Scientist: How can a small protein grip a surface that mixes greasy side chains with acidic ones, which are costly to pull out of water? The target is a chemotaxis phosphatase CheX-like domain-containing protein from a Deltaproteobacteria bacterium, and the binder is a 68-residue minibinder.

Target: MKEILVRKLKEVTSEVLETMFYLVPEDLEGGSPGGEGEYVVEIPIEGGGTKAAIYLSFSSNLAEQMATNFLAEGEVSQPMIIDVLKEAANMMGGNLVSALDKKGEWKLGQPQVYQGVEAYGMVIGLEPVCEFDVDGEILRIYAAGRRGG

Starting binder: PGPTLDYLREGKHPLGRPPNLERLFEVIEEKIAEYRALVASGASDREIRRALYKVERLSDVYEYFKNQ

A model of the two together, with the target as the first chain:
Amino acid sequence: MKEILVRKLKEVTSEVLETMFYLVPEDLEGGSPGGEGEYVVEIPIEGGGTKAAIYLSFSSNLAEQMATNFLAEGEVSQPMIIDVLKEAANMMGGNLVSALDKKGEWKLGQPQVYQGVEAYGMVIGLEPVCEFDVDGEILRIYAAGRRGG
Amino acid sequence: PGPTLDYLREGKHPLGRPPNLERLFEVIEEKIAEYRALVASGASDREIRRALYKVERLSDVYEYFKNQ
């Protein structure tokens, strides 16, 4: 069951990054040493009496590149980056639920973006369920019980 | 098809915002340059194939959107 979740999560993440952000992620099979991401996006997923979430950790450079490509702007502000990360989370979360929730019992909550020290706090103590190299930047993804609520 | 892009209702597209083919083309050109640099520097076959894969994936995305 968790293997199916991780496989679908990898698929939806890659598809969204490729089609909407023009970035080709590469799976890091052995894990990656390195610092925490500057941004963490929480995607709440609720269903069957369970409150869970997906967390995506983005480096500052990766988040900026995503916003630049998505908005086609030469310069992007921090609010624009935050909005783009929320949009990415909506697309990934929507694709994930569509792939896994055959009975329509799961609901996505509104994505929340945490930055800096708060972002670290959201993923502290978790093991990533998958990691990607995105043009030299690390994207980490976690699945856990909801922490932001 | 699922609820994947339904929350992008202001755009009313299954895929969200319309693609920016000009920006995508620029990114493809950057990946081609990276691929060529790796070949010229004598990088490993694995590195060269990874760079070429990125060019191919983005080119496929470009053709998909161009044909919409």

Colleague: All the structures and outcomes here are computed, not measured. Each variant is compared with the parent sequence, the best design so far.

Scientist: What does Arg50Tyr, in the binder's third helix, do?

Colleague: It is predicted to be tolerated. Arg50 forms salt bridges with target Glu26 and Asp133. Tyrosine instead rests against Glu26 and hydrogen-bonds to the backbone of Val24 and Glu26, perhaps an even trade. The parent sequence stays.

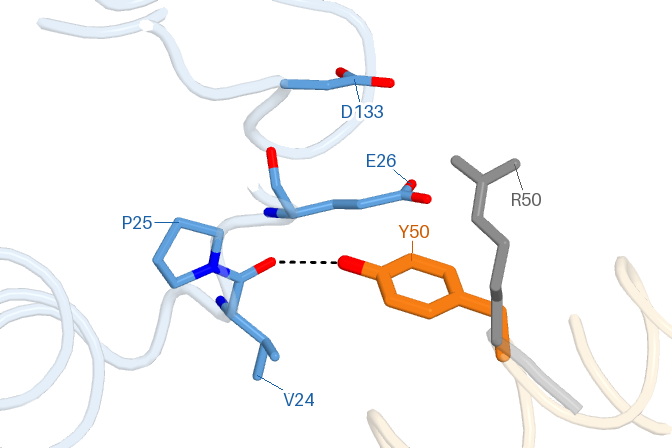
Arg50Tyr near target Val24, Glu26 and Asp133, with the old side chain gray, the new one orange and target residues blue. Only one of the repeated predictions is pictured each time, with dashes for its possible hydrogen bonds; the text follows the consensus of the predictions, so the two can differ.

Scientist: And Leu8Ile/Leu58Tyr, in the first and third helices?

Colleague: The modelled interaction gets much weaker. Position 8 has no lasting contact either way. Leu58 lies against target Tyr22 and Val24; tyrosine adds Leu23 and backbone hydrogen bonds, but the binder repositions. The ring may be too bulky, though the mutations aren't separated.

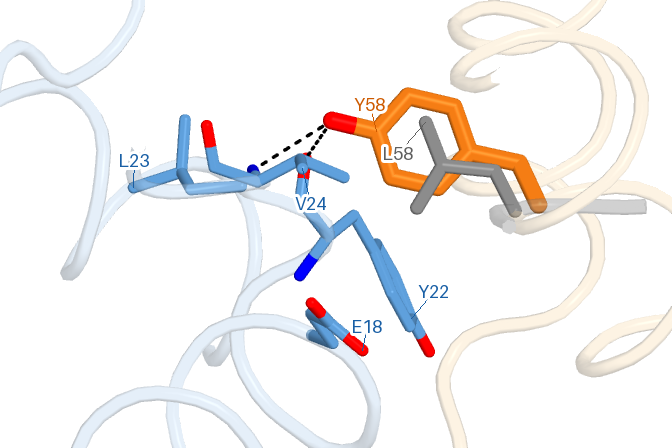
Leu58Tyr beside target Tyr22, Leu23 and Val24.

Scientist: What about Val27Ala, in the second helix?

Colleague: The score is about level, so valine stays. Alanine only grazes target Tyr22, which valine leans on. The binder resettles and its Pro14 reaches target Met91, possibly compensating.

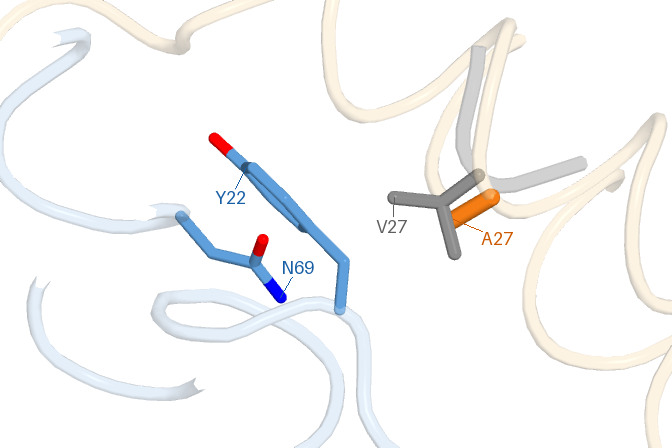
Val27Ala near target Tyr22 and Asn69.

Scientist: Lys54Arg, in the third helix?

Colleague: It is predicted to be neutral and isn't kept. Lysine pairs with target Glu26 and Asp135. Arginine, with the binder sitting differently, loses Asp135 but retains the Glu26 salt bridge and contact with Val24.

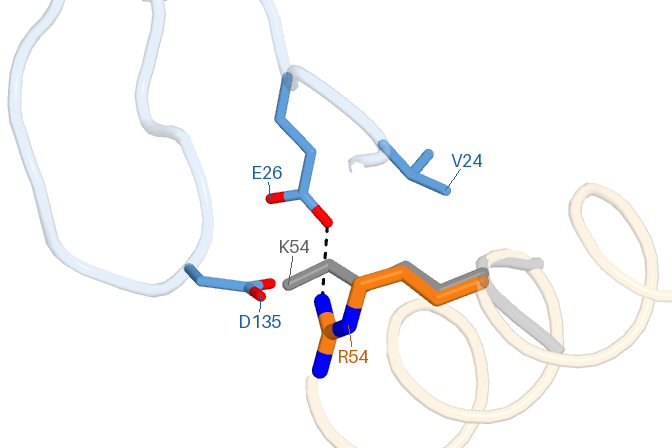
Lys54Arg with target Val24, Glu26 and Asp135.

Scientist: And Arg50Lys?

Colleague: Expected affinity hardly changes, so arginine remains. Lysine holds target Glu26 but loses Asp133. As with tyrosine, that salt bridge looks dispensable.

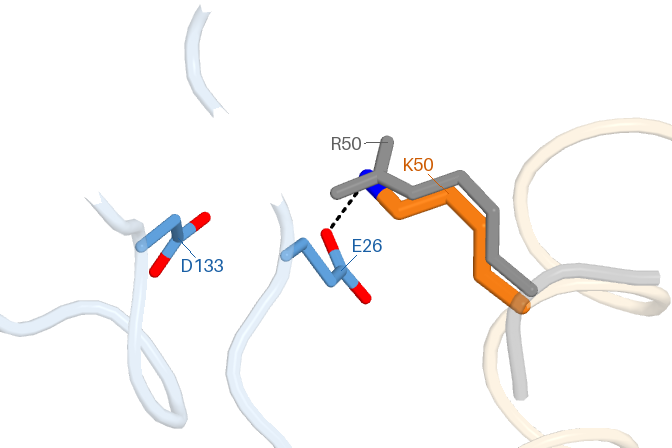
Arg50Lys near target Glu26 and Asp133.

Scientist: What happens with Leu5Tyr, in the first helix?

Colleague: It is predicted to be tolerated, without displacing the parent sequence. Tyrosine reaches target Ser98, where leucine had no regular partner. As the binder moves, its Pro14 gains contacts while its Arg17 leaves target Phe70, changes that may cancel.

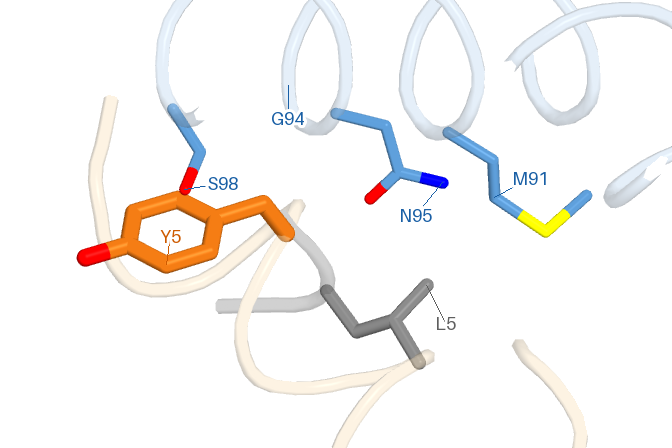
Leu5Tyr near target Asn95 and Ser98.

Scientist: Arg57Phe, in the third helix?

Colleague: That is predicted to destabilize the complex. Arginine forms a salt bridge with target Glu18 and touches Val24. Phenylalanine meets only Glu18, whose charge it cannot balance. The binder moves, and its Val61 loses target Thr19.

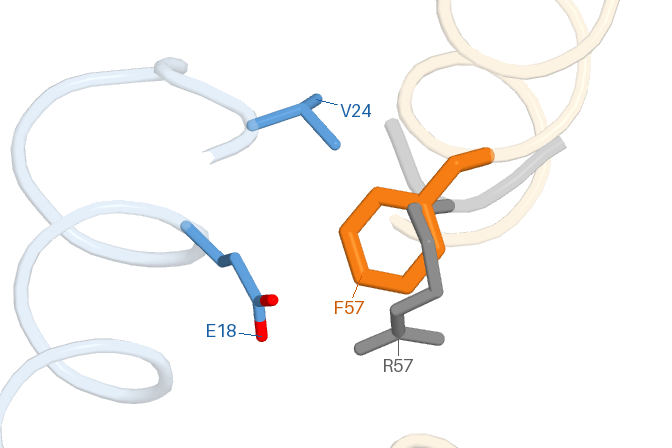
Arg57Phe beside target Glu18 and Val24.

Scientist: How about His13Leu, in the loop after the first helix?

Colleague: It is superior by the score and enters the parent sequence. Neither residue consistently touches the target. Elsewhere, binder Tyr7 gains target Thr19, Pro19 gains Tyr22, and Arg23 gains Ala72, so leucine may help indirectly by reshaping the loop.

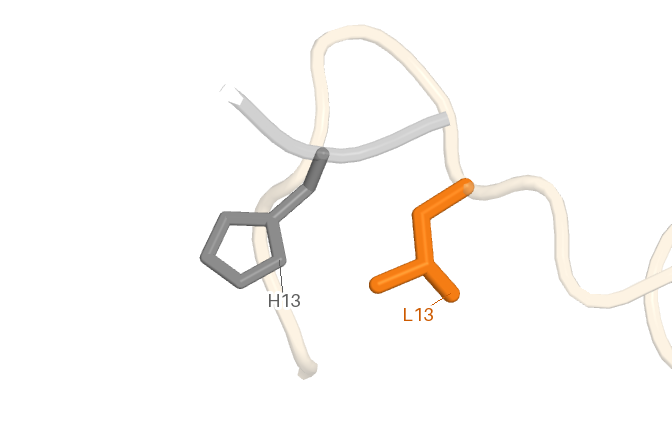
His13Leu, with the old binder overlaid on the new pose and no target residue close enough to draw.

Scientist: What does Arg57Tyr do?

Colleague: It is predicted to be severely damaging. Tyrosine replaces the salt bridge to target Glu18 with a hydrogen bond and loses Val24, while binder Tyr7 and Val61 both leave target Thr19. As with phenylalanine, a rigid ring may disturb neighboring contacts.

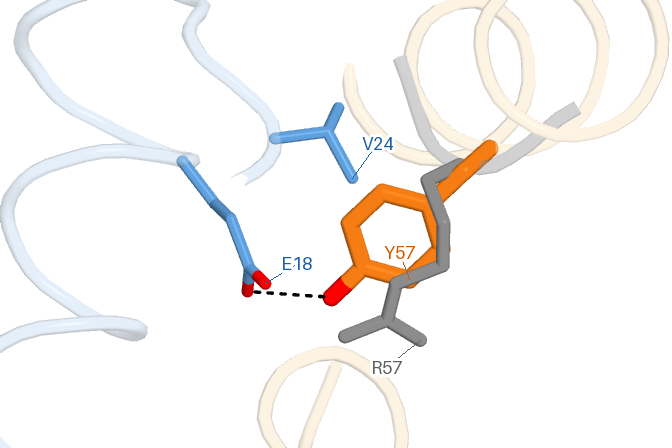
Arg57Tyr with target Glu18 and Val24.

Scientist: And Val61Tyr, one helical turn along?

Colleague: This is expected to reduce affinity. Tyrosine keeps valine's contact with target Thr19 and hydrogen-bonds to Glu18, but binder Tyr7 loses target Glu15 and Thr19. The larger side chain may crowd out the first helix.

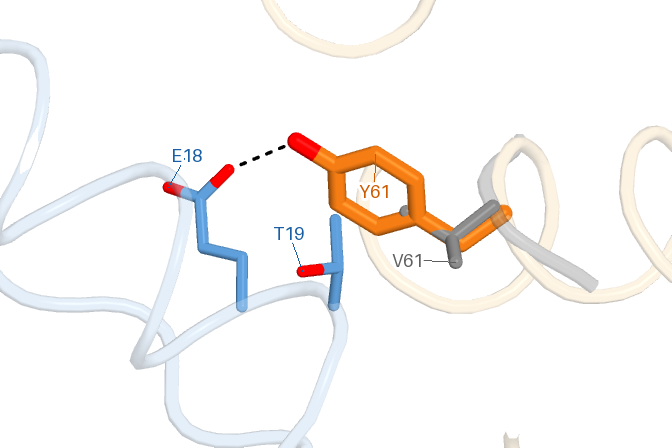
Val61Tyr beside target Glu18 and Thr19.

Scientist: What about Gly16Ser/Arg57Val?

Colleague: The modelled interaction gets stronger, and both mutations are carried forward. In the loop, serine brushes target Glu87, where glycine had no partner. Valine gives up the Glu18 salt bridge but touches both Glu18 and Val24, which neither aromatic managed. A compact side chain may fit better, though serine could deserve the credit.

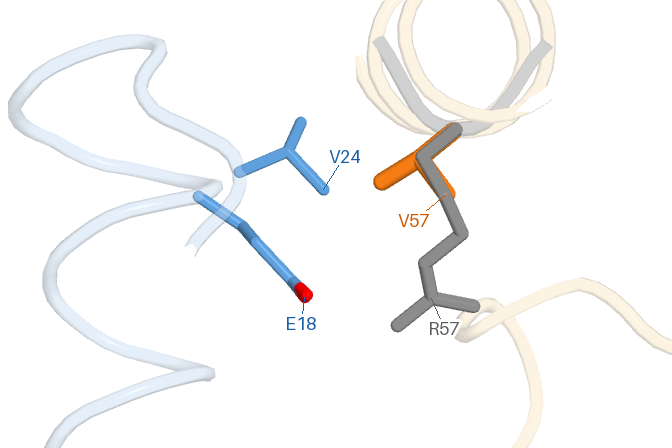
Arg57Val near target Glu18 and Val24.

Scientist: Pro14Lys, in the loop?

Colleague: It is predicted to stabilize the complex and joins the parent sequence. Proline only skims target Asn95, whereas lysine's backbone hydrogen-bonds to it. Proline lacks an amide hydrogen and restricts the chain, so removing it may be what helps. Binder Ser16 also gains target Met91, although Tyr7 and Leu13 lose contacts.

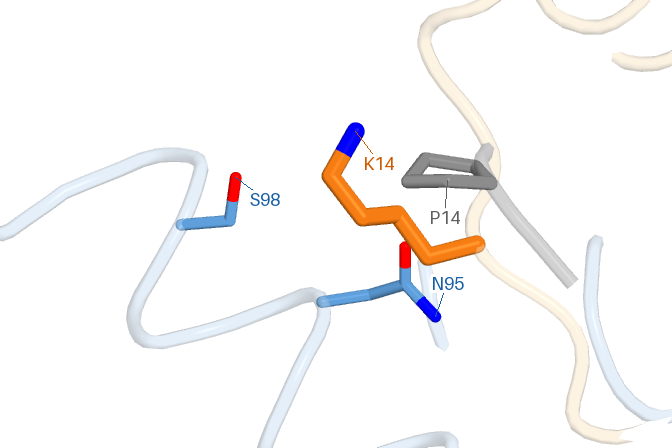
Pro14Lys near target Asn95 and Ser98.

Scientist: And Glu22Pro, in the binder's second helix?

Colleague: The score is essentially unchanged, so glutamate stays. Neither residue engages the target. Binder Arg17 trades a hydrogen bond to target Phe70's backbone for contact with Met20.

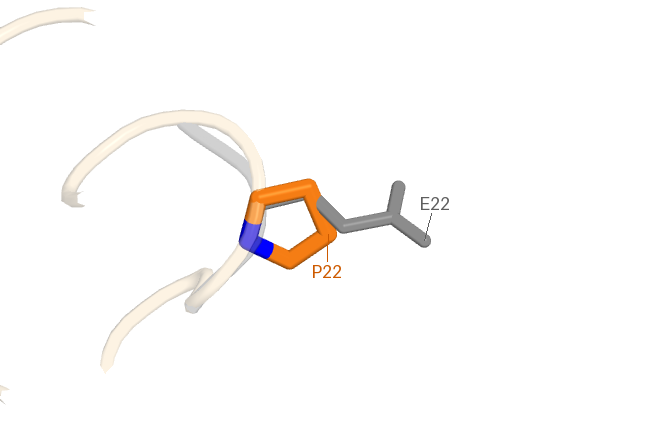
Glu22Pro, with no target residue near enough to show.

Scientist: What do you make of Tyr7His/Glu10Lys/Tyr53His?

Colleague: Together they are predicted to be advantageous, and all are kept. In the first helix, His7 preserves tyrosine's contact with target Glu15 and adds a hydrogen bond. Position 10 makes no lasting contact, though lysine may suit the acidic surface. In the third helix, His53 largely lets go of target Val24. No single mutation can be credited.

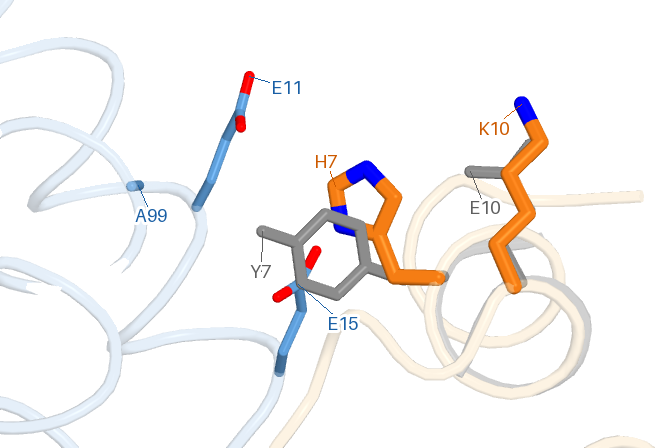
Tyr7His and Glu10Lys near target Glu11 and Glu15.

Scientist: Pro1Gln, at the binder's tip?

Colleague: The modelled interaction is much the same, and proline remains. Neither residue settles against the target.

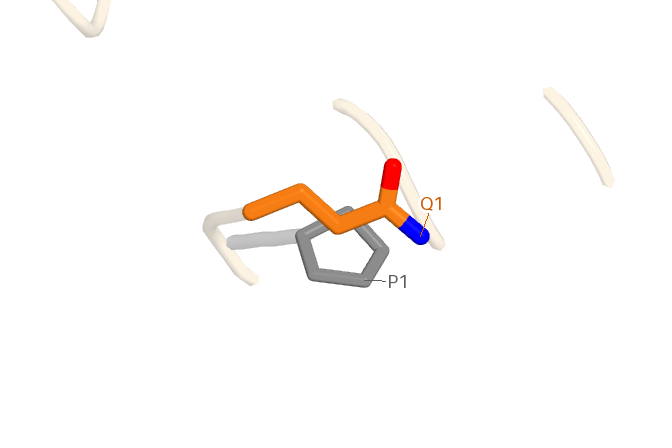
Pro1Gln, with no target residue within drawing distance.

Scientist: Ser16Met, in the loop?

Colleague: It is predicted to be tolerated but isn't adopted. Methionine retains serine's contact with target Met91 and adds Glu87, while binder Asn20 loses target Ala72, which may offset the gain.

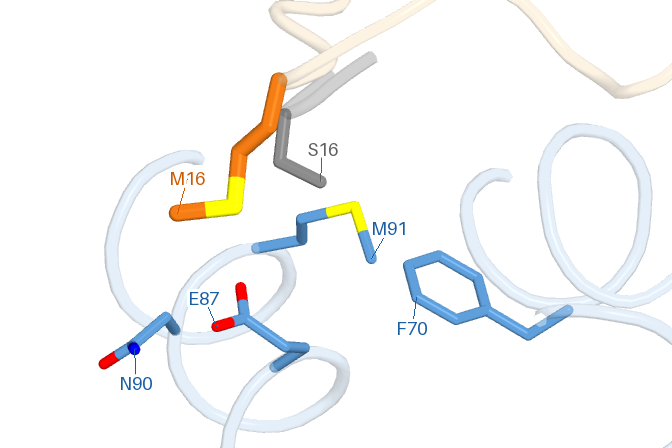
Ser16Met near target Glu87 and Met91.

Scientist: And Lys14Ser?

Colleague: Expected affinity holds steady, and lysine stays. Serine makes the same backbone hydrogen bond to target Asn95, suggesting that the main chain matters here more than the charge.

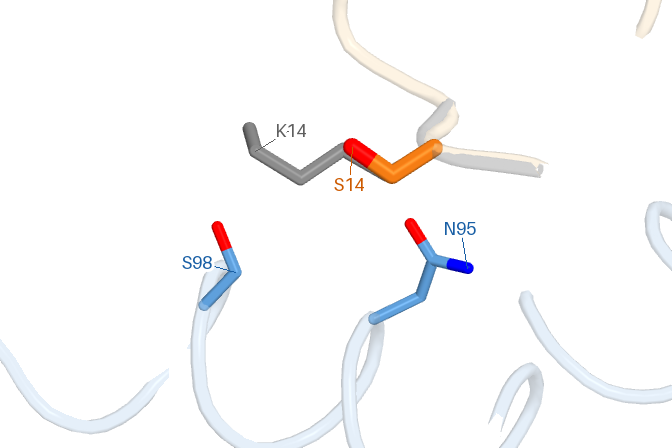
Lys14Ser beside target Asn95 and Ser98.

Scientist: What about Thr4Phe/Leu13Asn/Leu15Ser?

Colleague: That variant is far inferior by the score. In the first helix, Phe4 meets target Thr19 but loses threonine's Glu15 contact and Glu18 hydrogen bond. In the loop, Asn13 leaves Glu15, which Leu13 now touches, and Ser15 keeps Met91 but loses Met20. Binder Lys14's bond to Asn95 also goes. Replacing both leucines with polar residues may unseat the loop, but Phe4 could share the blame.

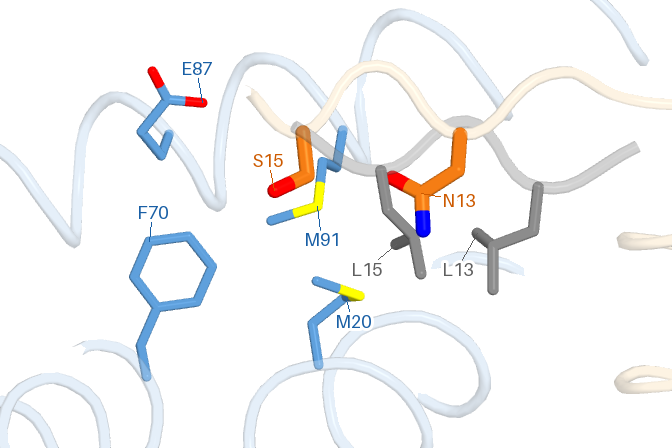
Leu15Ser and Leu13Asn near target Met20 and Met91, with the old binder overlaid on the new pose.

Scientist: And Leu15Met/Val61Thr?

Colleague: The pair is expected to reduce affinity. Met15 touches target Met20 but loses Met91, while the more polar Thr61 still meets Thr19. Binder Thr4 and Leu8 lose their contacts too. Leucine's branched shape may span the methionines better, though neither mutation is isolated.

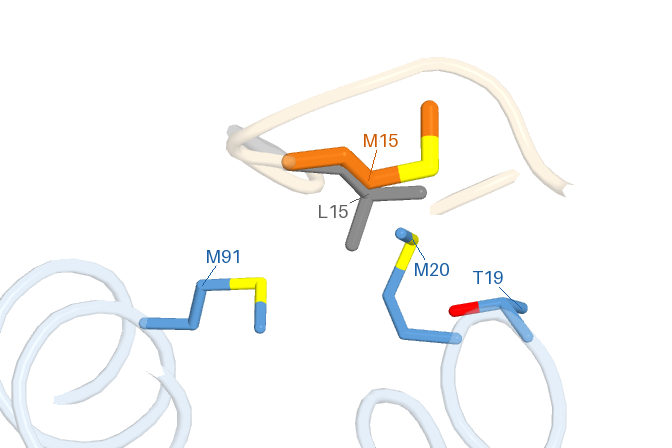
Leu15Met near target Thr19, Met20 and Met91.

Scientist: Which design comes out best?

Colleague: The one carrying Tyr7His/Glu10Lys/His13Leu/Pro14Lys/Gly16Ser/Tyr53His/Arg57Val. It is far superior to the start by the score, with a confidently predicted interface.

Final binder: PGPTLDHLRKGKLKLSRPPNLERLFEVIEEKIAEYRALVASGASDREIRRALHKVEVLSDVYEYFKNQ

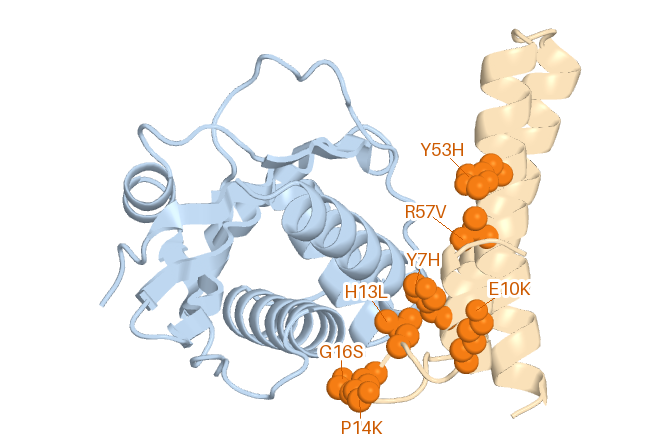
The final complex, with the target pale blue, the binder pale orange and side chains that differ from the start as orange spheres.

Scientist: So what does this target want from a binder?

Colleague: The predictions favor aliphatic side chains around target Tyr22, Val24 and Thr19, supplied by binder Leu24, Val27, Val57, Leu58 and Val61, although alanine is tolerated at 27. In the loop, they favor leucine at 13, Leu15 spanning target Met20 and Met91, and a non-proline residue at 14 whose backbone can bond to Asn95. Binder Arg17, Asn20 and Arg23 add hydrogen bonds to target Phe70, Tyr22 and Asn69, respectively.

For the acidic residues, the favored design offers hydrogen bonds from Thr4 and His7 to target Glu18 and Glu15, and positive charges at 31, 50 and 54, though 50 and 54 tolerate substitution. The predictions argue against aromatic rings at 57 and 61, and less certainly against tyrosine at 58 or polar replacements for the loop leucines. Here, a new hydrogen bond seems a poor bargain when it disturbs the surrounding fit.